# Reshaping a nanobody against a salmonid CARD domain

One aspartate on a helix of the target, a CARD domain-containing protein from Salmonidae, is ringed by nanobody side chains: an arginine, two tyrosines, a valine and a leucine. We explore the interface around it by mutating the nanobody. All structures and binding outcomes here are computational estimates, and none has been measured.

Target sequence: LPGCSRELTDFKKYKHFVDHHRTALIDRVSQVEPLLDRLLERGIIIQNAYSEVRANRTNQKKMRELFDGPLKACGPKGKDIFLDILMDLEPFLISDLKGE

Starting nanobody: QVQLVETGGGLVQAGGSLRLSCAASGRTIKLYSMAWFRQAPGTEREFVALIDDDGDTYYADSVKGRFVISRDNDKNMAYLQMNSLKSEDTAIYYCGASVSLNVRDPDDQDSYLYWGQGTQVTVSS

Predicted starting complex, target first:
Amino acid sequence: LPGCSRELTDFKKYKHFVDHHRTALIDRVSQVEPLLDRLLERGIIIQNAYSEVRANRTNQKKMRELFDGPLKACGPKGKDIFLDILMDLEPFLISDLKGE
Amino acid sequence: QVQLVETGGGLVQAGGSLRLSCAASGRTIKLYSMAWFRQAPGTEREFVALIDDDGDTYYADSVKGRFVISRDNDKNMAYLQMNSLKSEDTAIYYCGASVSLNVRDPDDQDSYLYWGQGTQVTVSS
């Protein structure tokens, strides 16, 4: 079947990768401080949110607050940038989650 | 972080063929969706084709059946094979990359984080 490609409207059925893998990202991201630094630098989170997330004691709590607060508020573009940063900081984790 | 460079543009007769290449550097593209857009003078950049990270392809109606997008993750390349070219295909062609298309419109240029500088395709009658 030549040209058997999906219609563009079917494209919107899926969750964003970071939302689909929320639990694994909370559990497994280790470079949380550099991630927060990059998110602040890129303007995805503001200084107050950055400081509040950093105040948590554990990586898991930091990641959970990030997901439930600023990441939830930033929309799809922000989640794309979040994933782009993770591809740089945690390439093996992201590859593993994609099935690599 | 990811740099994209298009090559392969040029002058071609109507009915002819041309193959565009998009070379990526800085990071592997295997987890990225790769797309081609084009822009003719006085118009907005318009969607041409997309190949997602799983290899599924999507095309604008105006090029469906004539253009074929492909990727070679080992070489960090995306390609656009353009067949049966028409004068209305004349444009600057841009390669774009997006990390996720699950929740975004593939035909919206705001979905793409990285762009090349473009390569000119001119189709003469």

Numbering runs sequentially along each chain, not by an antibody scheme. The ringed aspartate is the target's Asp84. Each mutant is built on and compared with the baseline, the best design so far.

## The CDR3 loop and the CDR2 flank

We begin with arginine 104 to valine and tyrosine 114 to phenylalanine, both in CDR3. Arg104 forms a salt bridge with the target's Asp80 and lies against Pro76 and Lys77, while Tyr114 hydrogen-bonds to Asp84. Under these mutations, predicted affinity moves sharply downward. The nanobody shifts, Val104 only grazes the target's Phe11, and Phe114 touches Asp84 without bonding. Leaving two carboxylates with fewer partners probably costs binding, though the shares cannot be separated.

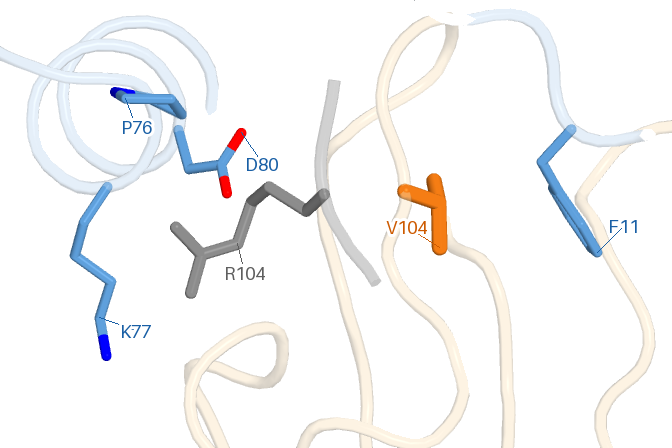
Arginine 104 to valine near the target's Phe11, Pro76, Lys77 and Asp80, with the old side chain gray, the new one orange and target residues blue. Dashes in these pictures mark polar contacts in a single prediction; some don't hold up in repeat predictions, and the text doesn't count them.

Next comes tyrosine 58 to phenylalanine in CDR2, where the ring rests against the target's Arg6, Leu8 and Phe11. Introducing it is predicted to leave binding intact. The pose shifts and Phe58 has no lasting contact, while the nanobody's Leu101 trades Phe11 for Phe17 and Lys98, which may compensate. The baseline keeps tyrosine.

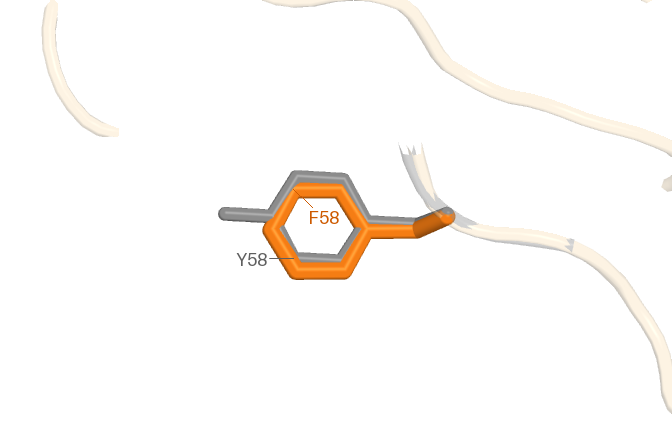
Tyrosine 58 to phenylalanine, with the old binder laid onto the new pose and no target residue close enough to draw.

Leucine 101 to phenylalanine and tyrosine 114 to proline alter the residues that meet the target's Phe11 and Asp84, respectively. The pair is likely a major setback. The model cannot place this mutant reliably. Proline removes a hydroxyl and constrains the backbone, and phenylalanine adds bulk, so either could be responsible.

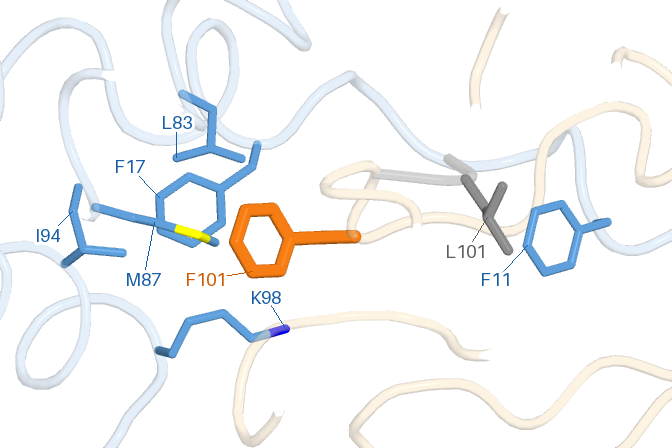
Leucine 101 to phenylalanine, laid onto the earlier pose near the target's Phe11, Phe17, Leu83 and Met87.

Tyrosine 58 to glutamate and arginine 104 to tyrosine replace the ring beside the target's Leu8 and the charge paired with Asp80. In their presence, modelled binding appears diminished. In a shifted pose, Glu58 has no stable partner and Tyr104 only brushes the target's Arg6 and Tyr14. The missing salt bridge is one plausible cause.

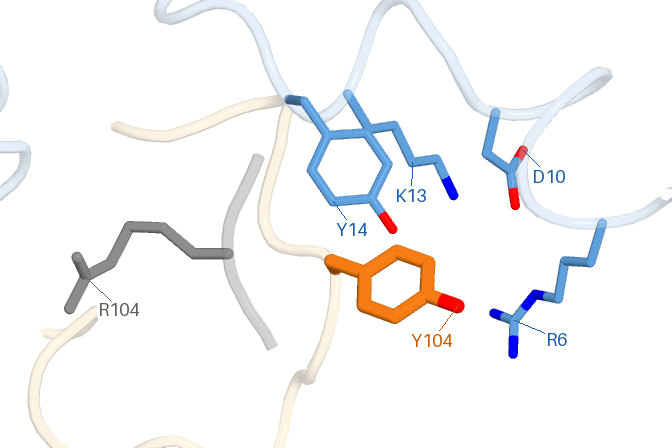
Arginine 104 to tyrosine near the target's Arg6 and Tyr14, with the old binder laid onto the new pose.

## The hydrophobic patches and Asp84

Leucine 31 to asparagine, in CDR1, comes with proline 106 to alanine, in CDR3. Leu31 covers the target's Met87, Ile94, Ser95 and Lys98, and Pro106 meets Leu8 and Phe11. For this pair, the model expects binding to fall. Asn31 gains hydrogen bonds to Ser95 and Lys98, but Ala106 loses touch, as do other contacts with Leu8 when the pose shifts. The new bonds apparently do not repay the lost nonpolar contact.

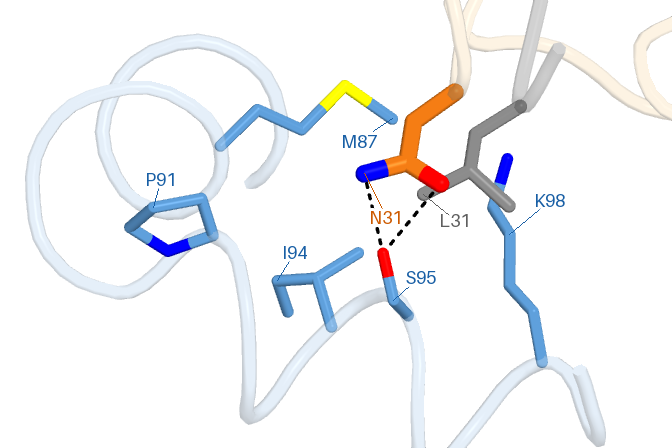
Leucine 31 to asparagine beside the target's Met87, Ile94, Ser95 and Lys98.

Tyrosine 114 to tryptophan changes only the residue whose hydroxyl bonds to the target's Asp84. Under this mutation, predicted affinity moves downward. Trp114 still touches Asp84 but makes no hydrogen bond. This suggests that a well-placed donor matters more here than ring size.

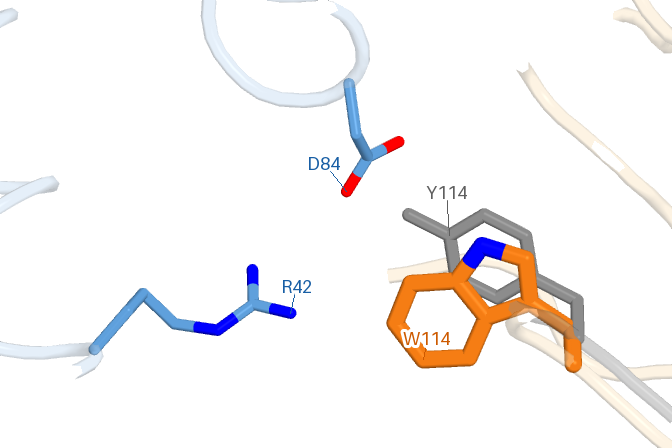
Tyrosine 114 to tryptophan beside the target's Arg42 and Asp84.

## The middle of CDR3

Leucine 101 to glycine accompanies valine 103 to tryptophan. Leu101 contacts the target's Phe11, and Val103 lies along the loop of Tyr14, Lys15 and His16. Introducing both is predicted to raise binding, and this mutant becomes the baseline. Trp103 nestles against the target's His16, Phe17 and Leu83 and hydrogen-bonds to His16 and Asp80, while Gly101 hardly reaches Phe11. An indole offers both a broad nonpolar face and a donor, which seems to suit this mixed pocket. Glycine may give it room, but neither mutation is tested alone.

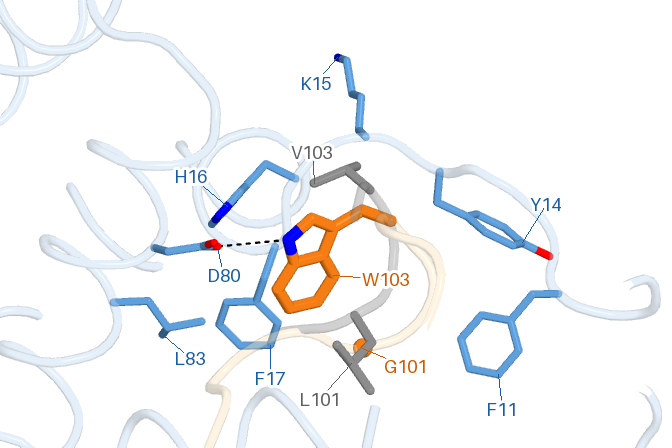
Valine 103 to tryptophan and leucine 101 to glycine among the target's Phe11, His16, Phe17, Asp80 and Leu83.

Between them, asparagine 102 to valine replaces a side chain lying against the target's Tyr14. It is likely a wash, so asparagine stays. Val102 keeps the same contact, suggesting that the amide is not essential.

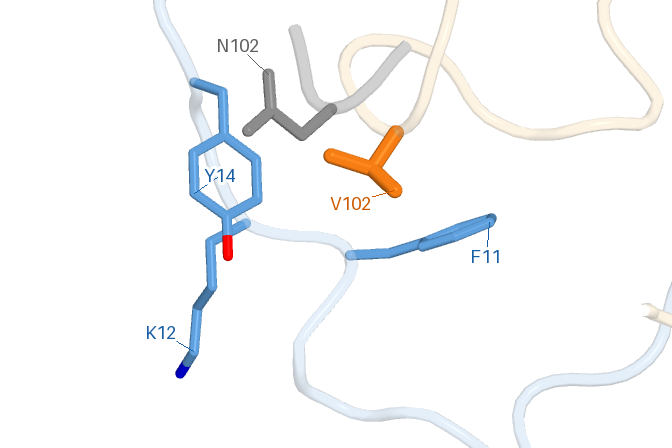
Asparagine 102 to valine near the target's Phe11, Lys12 and Tyr14.

## The charged surface and its borders

Arginine 27 to tyrosine, in CDR1, is paired with serine 111 to histidine, in CDR3. Arg27 forms salt bridges with the target's Asp84 and Asp88, whereas Ser111 only skims Asp80. In their presence, modelled binding appears diminished. Tyr27 touches Asp88 but cannot replace either salt bridge, and His111 remains peripheral. The lost charge is the likelier cause.

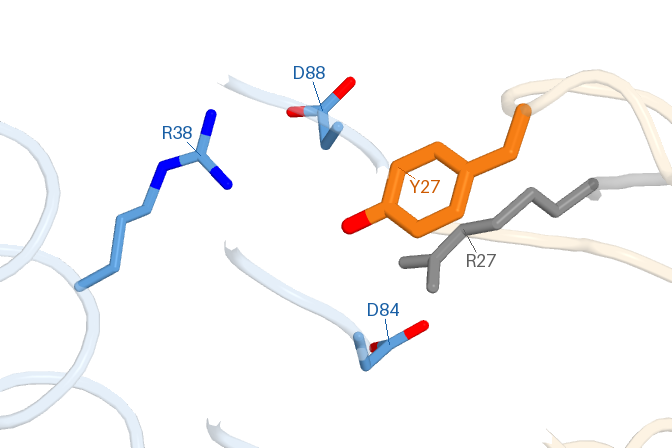
Arginine 27 to tyrosine near the target's Arg38, Asp84 and Asp88.

Serine 111 to isoleucine and leucine 113 to tryptophan enlarge that peripheral serine and a leucine seated against the target's Lys77, Asp80 and Asp84. For these mutations, the model expects binding to fall steeply. No dependable arrangement emerges. Crowding against the helix is possible, but there are no contacts to confirm it.

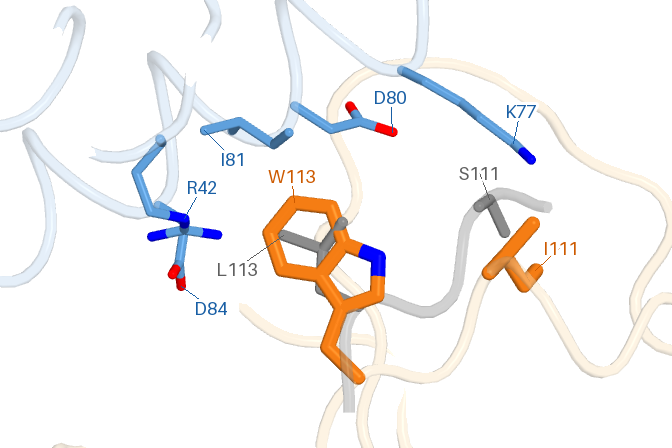
Leucine 113 to tryptophan and serine 111 to isoleucine near the target's Lys77, Asp80, Ile81 and Asp84.

Aspartate 53 to tyrosine, in CDR2, removes the charge paired with the target's Lys98. Under this mutation, predicted affinity barely moves, and the baseline is unchanged. Tyr53 leans on the lysine instead. Either that contact compensates, or the salt bridge contributes little.

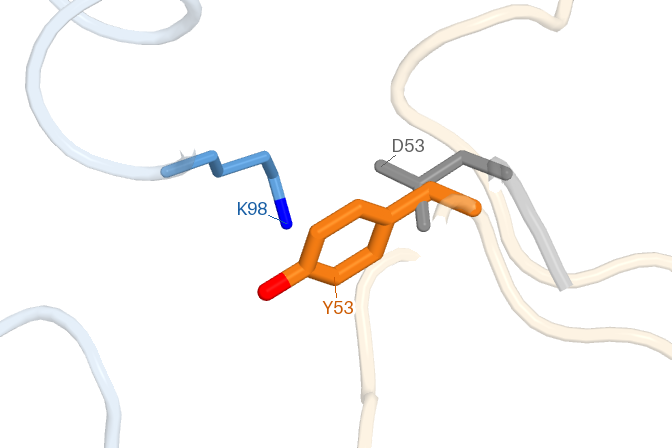
Aspartate 53 to tyrosine beside the target's Lys98.

Tyrosine 58 to serine and tyrosine 114 to lysine remove two rings. In this baseline, Tyr58 bonds to the target's Arg6 and touches Phe11, and Tyr114 still bonds to Asp84. Introducing the pair is predicted to lower binding greatly. Neither new residue holds a contact, and the salt bridge from the nanobody's Asp110 to the target's Lys77 disappears. Lysine might seem a natural partner for Asp84, but a flexible charge apparently cannot stand in for a positioned hydroxyl.

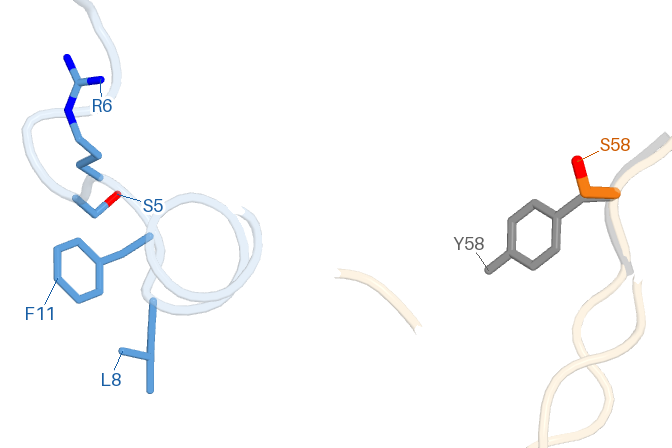
Tyrosine 58 to serine near the target's Ser5, Arg6, Leu8 and Phe11.

## Around Asp80

Tryptophan 103 to proline and arginine 104 to tyrosine replace the residue in the target's His16 pocket and its neighbor, both bonded to Asp80. Together they are likely a setback. Pro103 meets the target's Phe11 and Tyr104 meets Pro76, but neither engages Asp80. The vacated pocket and lost bonds probably both count.

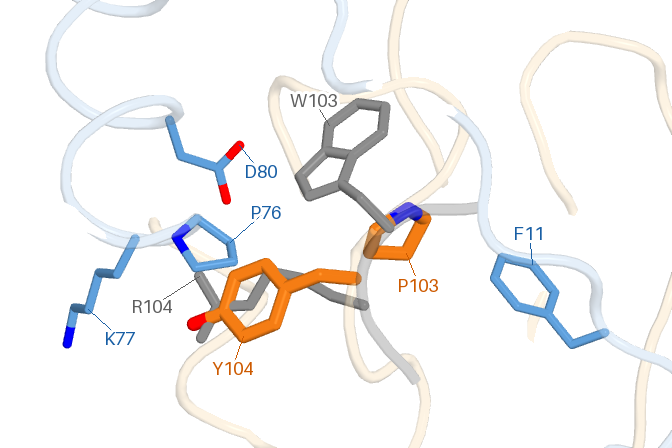
Tryptophan 103 to proline and arginine 104 to tyrosine near the target's Phe11, Pro76, Lys77 and Asp80, with the old binder laid onto the new pose.

Threonine 57 to tryptophan comes with leucine 113 to lysine. Thr57, in CDR2, hydrogen-bonds to the backbone of the target's Gly3 and Arg6, and Leu113 sits against Lys77, Asp80 and Asp84. In their presence, modelled binding appears greatly diminished. The model finds no trustworthy pose. Both mutants at position 113 end this way, hinting that leucine's fit matters, although each carries a second mutation.

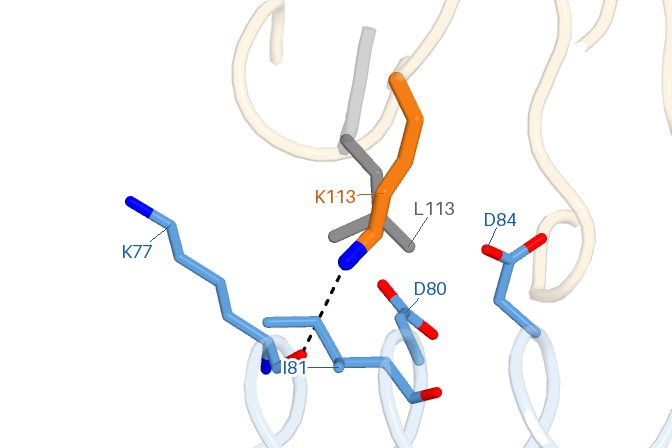
Leucine 113 to lysine near the target's Lys77, Asp80, Ile81 and Asp84.

## CDR1 and its neighboring loops

Leucine 31 to phenylalanine is combined with tryptophan 103 to proline. Leu31 touches the target's Met87, Ser95 and Lys98, while Trp103 occupies the His16 pocket. For this pair, the model expects binding to fall. The pose shifts, Phe31 keeps Ser95 and Lys98 but leaves Met87, and Pro103 only grazes Phe11 and Tyr14. Emptying the pocket again is a likely contributor.

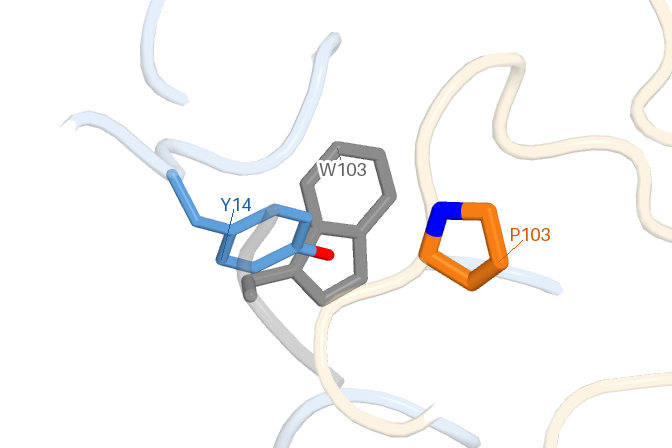
Tryptophan 103 to proline near the target's Tyr14, with the old binder laid onto the new pose.

Tyrosine 32 to tryptophan changes a CDR1 residue that bonds to the target's Asp84 and touches Met87. Under this mutation, predicted affinity moves upward, giving a new baseline. Trp32 keeps the hydrogen bond, unlike tryptophan at position 114, so the same swap can fare differently around one aspartate. It adds no contact and loses Met87, leaving the gain unexplained.

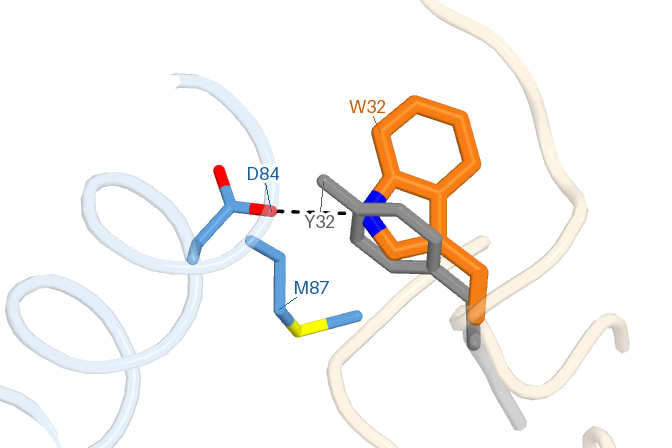
Tyrosine 32 to tryptophan beside the target's Asp84 and Met87.

Serine 100 to aspartate and arginine 104 to aspartate put two acids into CDR3. In this baseline, Ser100 just brushes the target's Lys98, and Arg104 only lightly touches Phe11 and Asp80. Introducing both is predicted to lower binding. Asp100 bonds to the backbone of the target's Phe17 but sits near Asp80, and Asp104 finds no partner. Repulsion between like charges is a plausible reason.

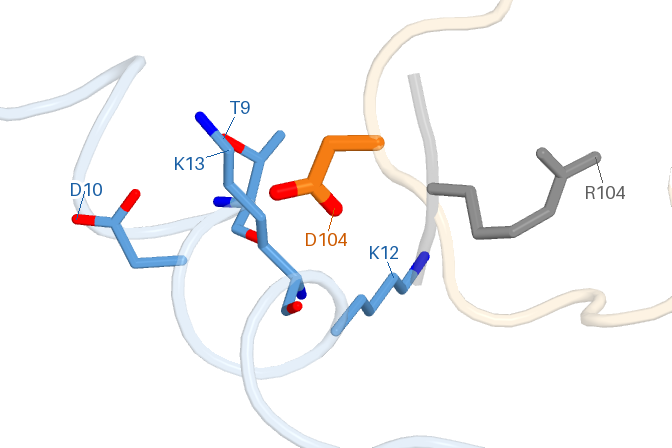
Arginine 104 to aspartate near the target's Thr9, Asp10, Lys12 and Lys13, with the old binder laid onto the new pose.

Arginine 27 to glutamate reverses the charge facing the target's Asp84 and Asp88, and leucine 31 to tryptophan enlarges the residue on Met87, Pro91, Ile94 and Ser95. The pair is likely a severe setback. The complex cannot be modelled with confidence. An acid facing two acids is an obvious suspect, though the added bulk may also interfere.

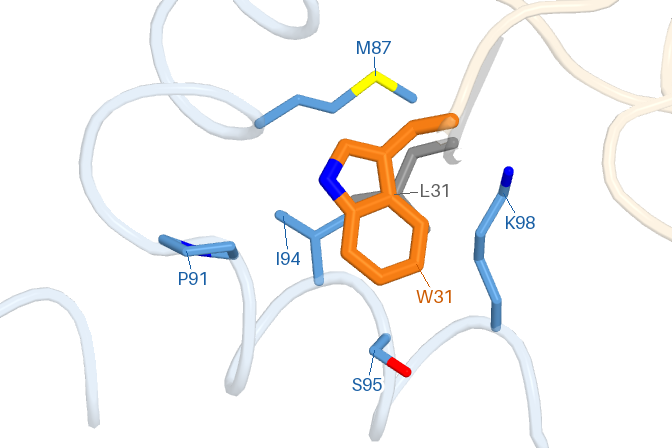
Leucine 31 to tryptophan near the target's Met87, Pro91, Ile94, Ser95 and Lys98.

Tyrosine 58 to methionine is paired with serine 100 to glycine. By now Tyr58 has no consistent target contact, and Ser100 merely skims the target's Lys98. In their presence, modelled binding appears enhanced, and both are carried forward. Met58 settles against the target's Leu8 and Phe11, while Gly100 makes no lasting contact. A flexible nonpolar chain may fit this patch better than a ring, or glycine may relax CDR3; the two cannot be told apart.

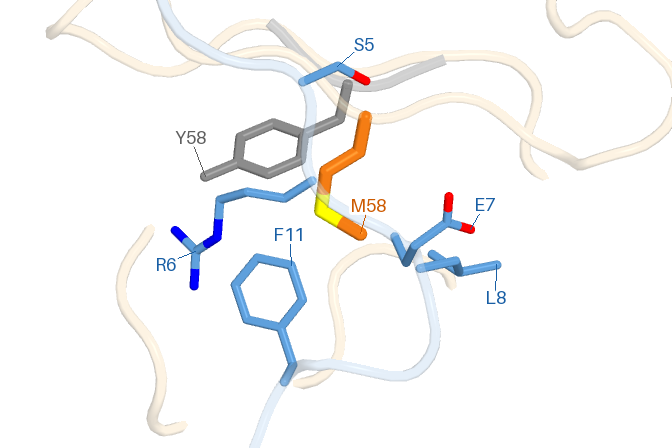
Tyrosine 58 to methionine near the target's Arg6, Leu8 and Phe11.

## The interface as a whole

This last baseline is the best design, carrying Trp32, Met58, Gly100, Gly101 and Trp103. It is predicted to bind far better than the starting nanobody, with a confidently modelled interface.

Final nanobody: QVQLVETGGGLVQAGGSLRLSCAASGRTIKLWSMAWFRQAPGTEREFVALIDDDGDTMYADSVKGRFVISRDNDKNMAYLQMNSLKSEDTAIYYCGASVGGNWRDPDDQDSYLYWGQGTQVTVSS

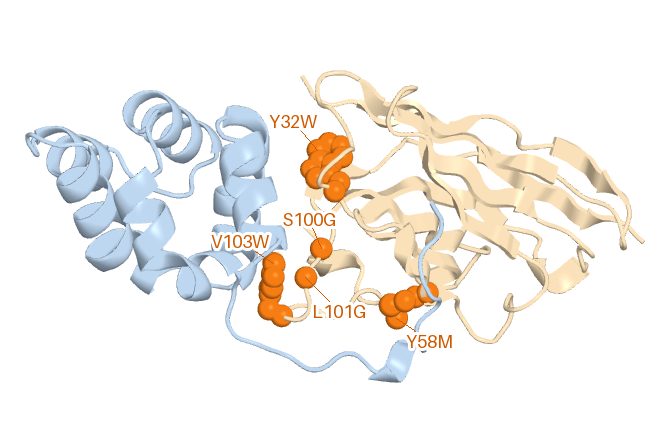
The final complex, with the target pale blue, the binder pale orange and side chains that differ from the start as orange spheres.

The predictions favor a binder that supplies the target's acidic helix with positive charges and well-placed donors. Arg27 pairs with the target's Asp84 and Asp88, Trp32 and Tyr114 bond to Asp84, and Arg104 pairs with Asp80. Asp110 answers the target's Lys77.

They also favor nonpolar side chains sized to each patch: tryptophan at 103 for the target's His16, Phe17 and Leu83, with glycines at 100 and 101; leucine at 31 for Met87 and Ile94; and methionine at 58 with proline at 106 around Leu8 and Phe11. Val99 and Leu113 stay seated against the acidic helix. Much of this evidence comes from paired mutations, so individual credit is tentative.

Positions 53 and 102 each tolerate the substitution tried. The predictions argue against placing acids near the target's aspartates, giving up either arginine or the hydroxyl at 114, emptying the His16 pocket, and putting bulk or charge at 113.